The last residue of this target is an asparagine, sitting just past a greasy β-strand at the tip of the chain. The protein is a UspA domain-containing protein from Acinetobacter rudis, possibly just one domain of it, and the binder was a 65-residue minibinder. All structures and outcomes here were computed, and none was tested at the bench.

Target sequence: MSFEHLLFVIDDDQVSPTAIHHVTQLALAFNSRLTLMSVVSIDPFFAVEFYKIAPSFTQYLLKTEAKILAQLTILKHQMLQQGILNIHTKVIHDLPIATGVLTVADEINADLIIVAAKNRNSLKKILAGSTPNAVLAISPLPVMVIN

Starting binder: NSIIFIIRSPAPVEVDLDSLDDGTVEVKVKTKNSEEIRKYDLKEYKAVIIEVDKDGNITFTPIKP

This is the structural model for those sequences.
Amino acid sequence: MSFEHLLFVIDDDQVSPTAIHHVTQLALAFNSRLTLMSVVSIDPFFAVEFYKIAPSFTQYLLKTEAKILAQLTILKHQMLQQGILNIHTKVIHDLPIATGVLTVADEINADLIIVAAKNRNSLKKILAGSTPNAVLAISPLPVMVIN
Amino acid sequence: NSIIFIIRSPAPVEVDLDSLDDGTVEVKVKTKNSEEIRKYDLKEYKAVIIEVDKDGNITFTPIKP
């Protein structure tokens, strides 16, 4: 098991400071390449409703992607300031999220996928809907879950 | 306090985590054929490696600070 290229999946508006700490310490300890990724998910019914209000659905998608990329860029800069030298961002548009995660992992030759648990009290009855379990269902790579 | 789990499995696996009031985390690991439950005190352990082999056997390796 190696930690040469880490894929950190950001699927929430707010990333846990604990998760950021663990990923940062791991990347520093092994001098890893780090990729931060997010998935843009657009509800088809929202897209139809947006088209009625706005003249361009394309402009809405571009604005949404730019917002997510800006959030990833802020996190990237925070982690660079802590000493991580090789860090990249990736935004993808595919669903389901686990398929998108594995596509990126293959493209960058990641050797570890890192996901944070969203509910620190319980993940009970999360079957295929949570990001950690969706990834675990199909991942050929080790998966780190941060509680 | 936090704990990390590193899961390696050649087949699909489902993991449930439950943070209990007594400062422990209960982890439930489900495979096609089995289900195993463990509890880990957040003060005693920093990580747990969970390995599932090709026969479905689940090994838990807790790591202290």

The binder began with its first strand paired, backbone to backbone, with the target's final strand and tail at V143, V145 and N147. Its second strand ran past the target's helix at N133 and L136. Below, all mutations are in the binder, and residues numbered above 65 are the target's, as are M1, T18 and H22.

## Mutant 1: E14->R

Predicted affinity after E14->R stood about level with that of the starting design. On the second strand, glutamate had touched L127 and N133, while arginine reached only N133. The charge reversal seemed to matter little, so the starting design remained the best so far.

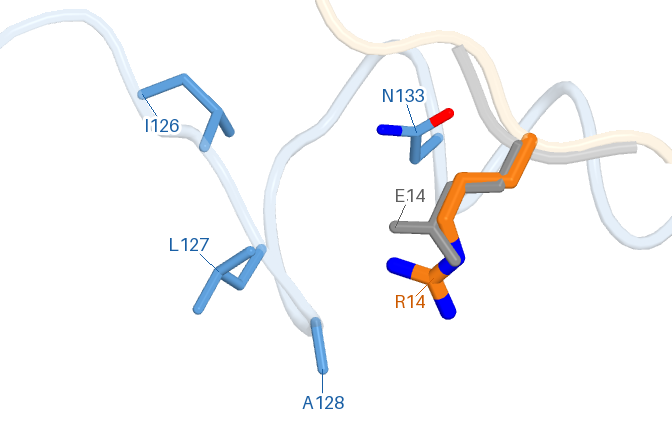
E14->R near L127 and N133, with the old side chain gray, the new one orange and the target's residues blue. Dashes in these pictures mark polar contacts in a single prediction; a bond that most other predictions lack is treated as absent in the text.

## Mutant 2: S2->N and I7->V

Under S2->N and I7->V, the modelled interface became weaker. Asparagine preserved the N-terminal loop's hydrogen bond to H22 and also leaned on T18. In the first strand, the shorter valine kept its backbone bond and L136 contact but fell short of V145. That lost hydrophobic contact was a plausible cause, though neither mutation was tried alone.

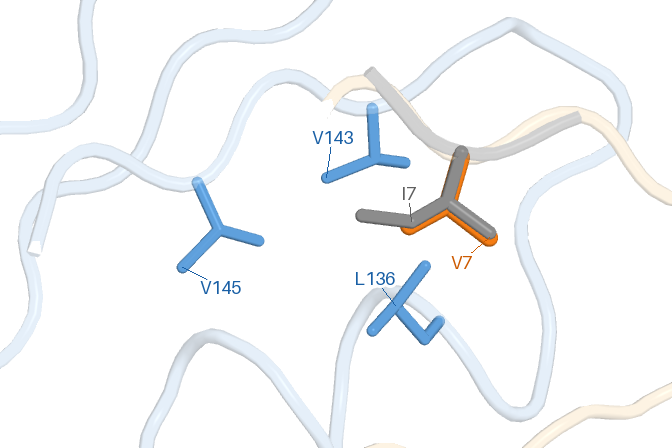
I7->V beside the target's L136, V143 and V145.

## Mutant 3: I3->K and V15->I

My read on I3->K with V15->I: probably a large loss in predicted affinity. I3, just before the first strand, had made a backbone bond with N147. V15, on the second, had bonded to N133 through its backbone and nestled against L136. The mutant could not be placed reliably on the target, leaving no contacts to explain the drop.

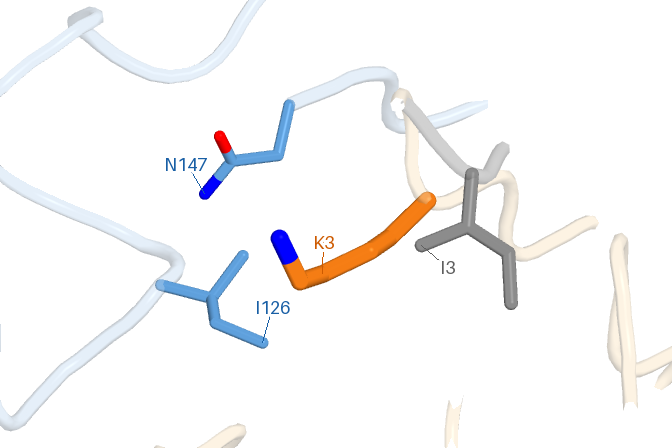
I3->K with the target's I126 and N147.

## Mutant 4: D18->V and E26->L

With D18->V and E26->L, computed affinity stayed about where it was. Second-strand residue 18 traded K124 for L123 and K125, and third-strand residue 26 had no lasting contact either way. Two acids had become hydrophobic for no clear benefit, and neither mutation was kept.

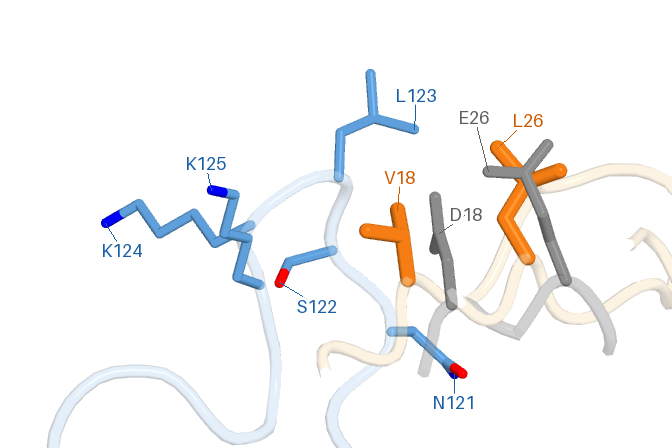
D18->V and E26->L, with the target's stretch from N121 to K125.

## Mutant 5: S19->D

S19->D made the predicted interface stronger. Aspartate retained this second-strand position's hydrogen bond to N147, and the binder's I3 now rested against N147 too. A carboxylate is a good hydrogen-bond acceptor, and its charge may have suited the nearby target loop, rich in lysine and arginine. This became the best design so far.

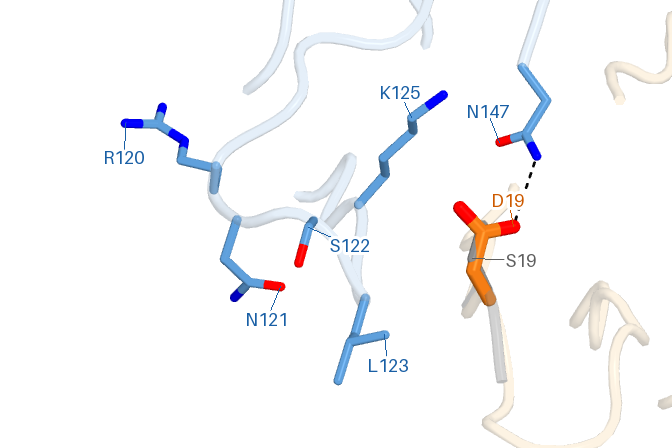
S19->D with the target's R120, K125 and N147.

## Mutant 6: I3->H

I3->H came out as a likely loss in modelled affinity. Histidine maintained the backbone bond with N147 but lacked isoleucine's snug contact there, and I7 slipped away from V145. New contacts from S2 to T18 and F5 to N147 apparently did not make up the difference.

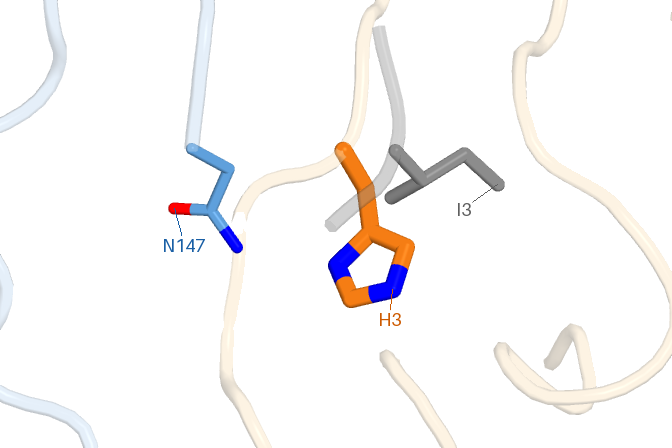
I3->H next to the target's N147.

## Mutant 7: E14->R and D18->E

Expected affinity after E14->R and D18->E rose above that of the best design so far. Residue 14 touched N133 as before, and residue 18 let go of K124. The new bonds appeared next door: D16 hydrogen-bonded to N133, and D19 formed a salt bridge with K118, while L17 left L127.

Those polar bonds probably explained the gain. E14->R had been neutral in an earlier background and D18->E was never tried alone, so neither could take the credit. Both were carried forward with S19->D.

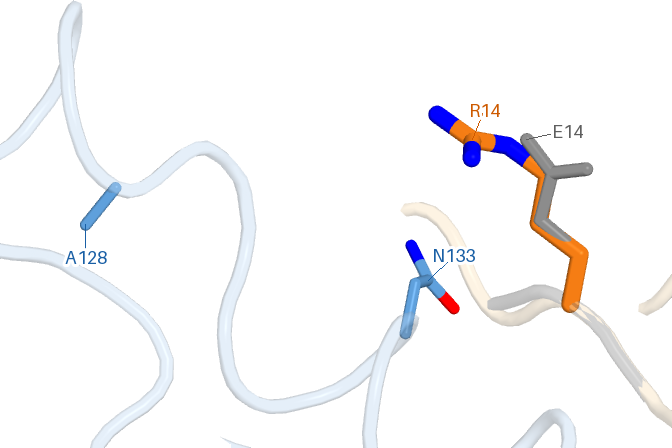
E14->R near the target's A128 and N133.

## Mutant 8: S2->Y and I6->K

Under S2->Y and I6->K, the computed interface became much weaker. The binder docked differently, with tyrosine lying against M144 and I146 instead of bonding to H22. Lysine abandoned the first strand's contacts with M1 and M144 to touch P142 and bond to the backbone of P140. A charge probably suited those methionines poorly, though tyrosine's bulk could also have driven the shift.

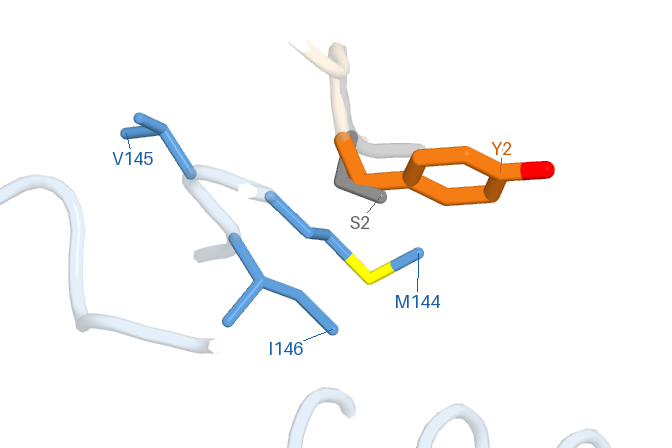
S2->Y with M144, V145 and I146, with the old binder laid onto the new pose.

## Mutant 9: V13->T

My read on V13->T: probably a steep fall in predicted affinity. Valine, in the loop before the second strand, had sat against L136, whereas threonine merely grazed that helix. Residues 14, 16 and 17 found new contacts around L127 and A128, and the K118 salt bridge broke. Threonine is nearly valine's shape, so its polar hydroxyl was the likely problem beside a leucine.

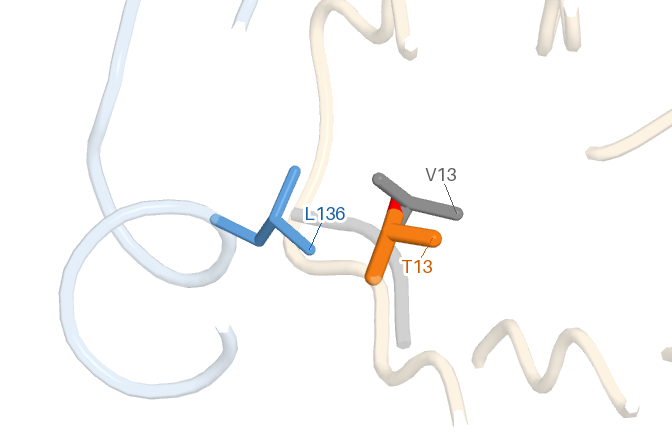
V13->T facing the target's L136.

## Mutant 10: F5->W

F5->W left modelled affinity below that of the best design so far. Tryptophan kept the first strand's backbone bond with V145 and added a side-chain contact there. However, I7 lost V145, S2 lost its bond to H22, and the K118 salt bridge opened. The bigger ring seemed to unsettle more than it gained, despite new contacts from S2, L17 and E18.

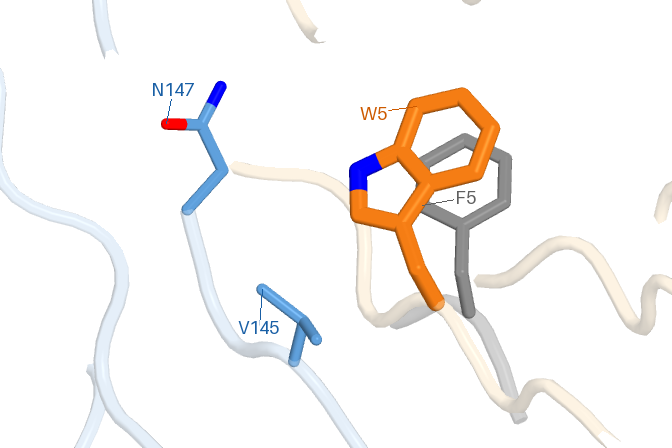
F5->W beside the target's V145 and N147.

## Mutant 11: D16->H

With D16->H, the predicted interface weakened sharply. Aspartate had hydrogen-bonded to N133 from the second strand, but histidine only brushed A128. No other contacts changed, suggesting that a short acceptor aimed at the asparagine's amide was worth a great deal.

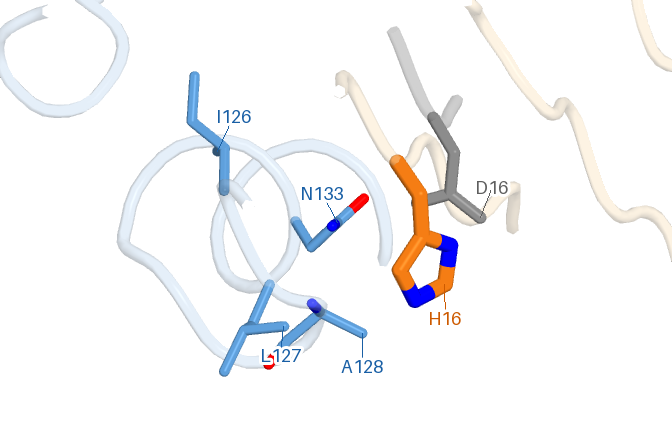
D16->H with the target's L127, A128 and N133.

## Mutant 12: F5->M and V15->I

F5->M with V15->I looked like a major loss in computed affinity. Both positions held their contacts, and methionine added side-chain packing against V145, yet the D16 bond to N133 and the K118 salt bridge vanished. V15->I had now appeared in two large drops, hinting at little spare room beside L136, but it was never isolated.

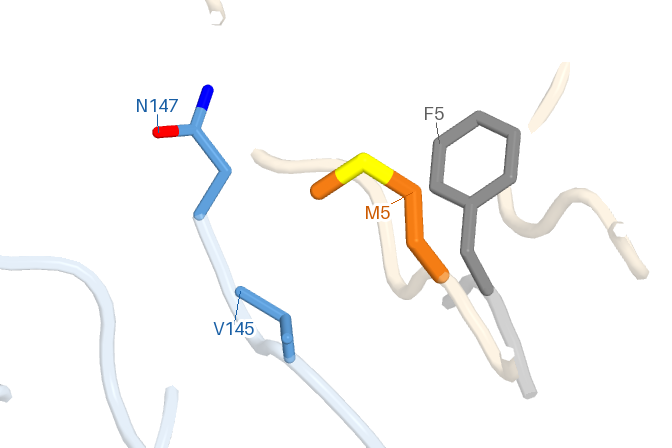
F5->M near the target's V145 and N147.

## Mutant 13: I3->Y and I4->T

Predicted affinity after I3->Y and I4->T stood far below that of the best design so far. Tyrosine preserved residue 3's contacts with N147, while threonine, on the first strand, kept M144 but lost H22. S2 also released H22, L17 left N147, and the K118 salt bridge gave way as one formed between D21 and K124. Losing hold of H22 may have mattered, though either mutation could have been responsible.

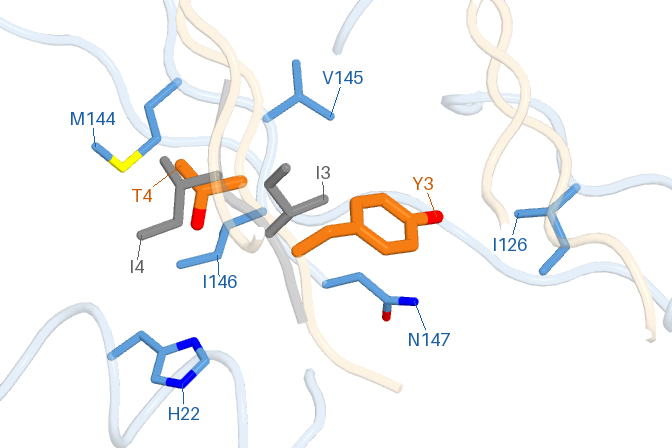
I3->Y and I4->T with the target's H22, M144 and N147.

## Mutant 14: L17->V and V25->G

Under L17->V and V25->G, the modelled interface became far weaker. Residue 17 moved from N147 to I126 and L127, bonding to the backbone of I126, and third-strand residue 25 lost its faint touch on N147. Gone too were I7's contact with V145, D16's bond to N133 and the K118 salt bridge. The smaller side chains may have left the target's tail unsupported, and glycine can also destabilize a strand.

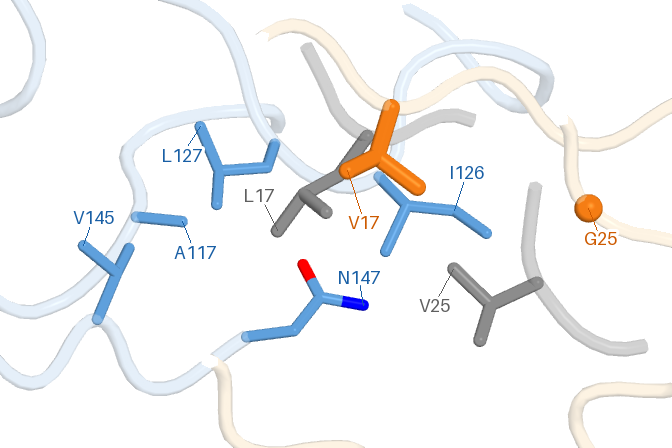
L17->V and V25->G with the target's I126, L127 and N147.

## Mutant 15: D19->S

My read on D19->S: probably a big loss in predicted affinity. Restoring the original serine removed both the K118 salt bridge and the N147 hydrogen bond, leaving only a glancing contact with K125. Together with mutant 5, this pointed to the value of a carboxylate here.

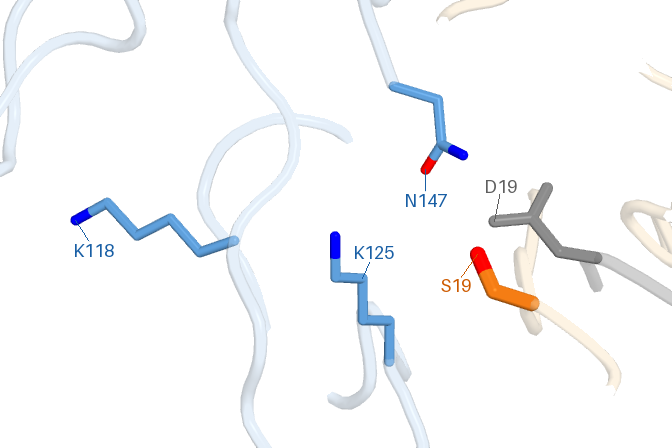
D19->S with the target's K118, K125 and N147.

## Mutant 16: P10->K and R14->D

P10->K and R14->D put expected affinity far below that of the best design so far. Loop residue 10 had no stable contact before or after. D14 hydrogen-bonded to N133, but D16 stopped doing so, P12 left A137, and the K118 salt bridge disappeared, while I4 picked up I146. The aspartates may have competed for N133, or losing proline may have loosened the loop.

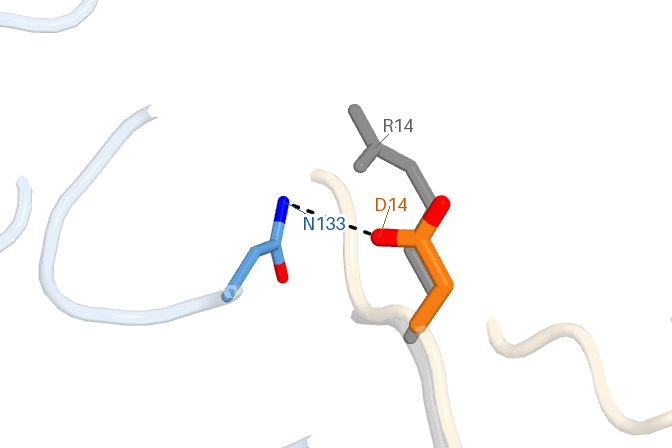
R14->D next to the target's N133.

## Mutant 17: L17->F

With L17->F, the computed interface grew weaker. Leucine had rested against N147, whereas phenylalanine lay against V145 instead. Since the smaller valine had also left N147, leucine may have offered the best reach of the three.

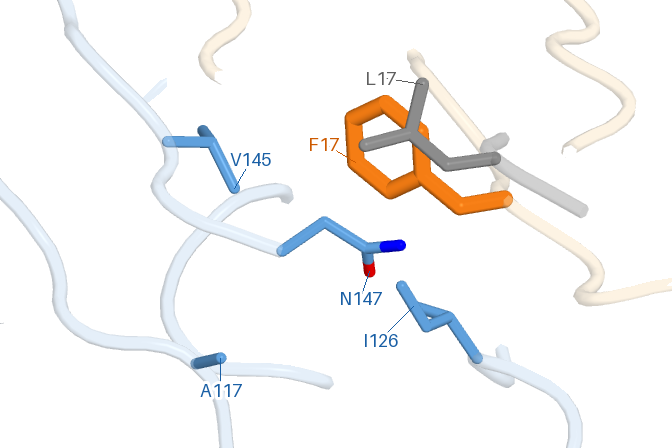
L17->F with the target's V145 and N147.

## Mutant 18: D19->N and I49->V

D19->N with I49->V read as a probable loss in predicted affinity. Asparagine kept the N147 hydrogen bond but, being neutral, could not form the K118 salt bridge, and one between D21 and K124 appeared instead. Residue 49, on the fifth strand, had no regular target contact in either form. The missing charge was the likelier cause, although this pair could not establish that.

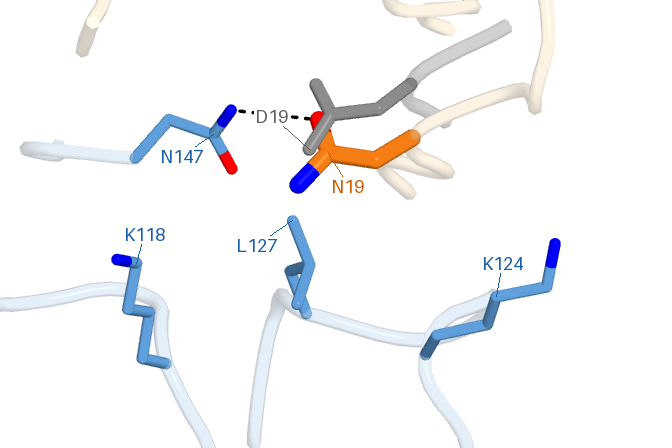
D19->N with the target's K118, K124 and N147.

## What this target wants from a binder

The best design overall was mutant 7, carrying E14->R, D18->E and S19->D. Its modelled interface was confident, and its predicted affinity was far above that of the start.

Final binder: NSIIFIIRSPAPVRVDLEDLDDGTVEVKVKTKNSEEIRKYDLKEYKAVIIEVDKDGNITFTPIKP

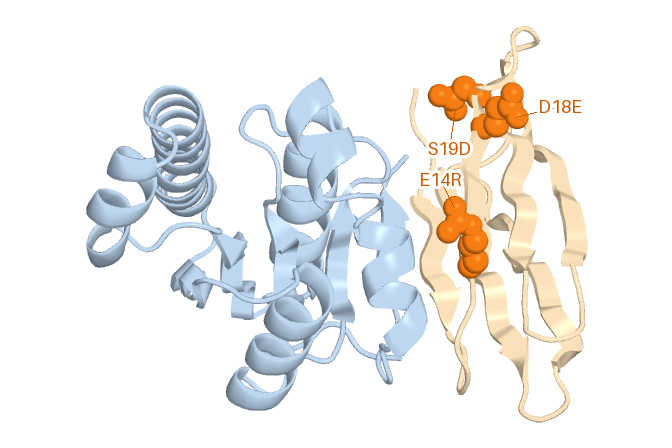
The final complex, with the target pale blue, the binder pale orange and the side chains that differ from the start as orange spheres.

The predictions favored a first strand paired with the target's last, with isoleucines at binder positions 3, 4, 6 and 7 covering N147, H22, M144, M1, L136 and V145. Phenylalanine at 5 and a small serine at 2, bonded to H22, completed that edge. They also favored compact valines at 13 and 15 against L136, and leucine at 17 against N147, though several of these preferences rested on paired mutations.

The clearest polar preferences were two aspartates: D16 for N133, and D19 for both K118 and N147. Positions 14 and 18 appeared more tolerant. The predictions argued against replacing either aspartate, putting polar groups on the hydrophobic contacts, or enlarging residues 5 and 17. A new contact seldom paid off when it came at the cost of the existing ones.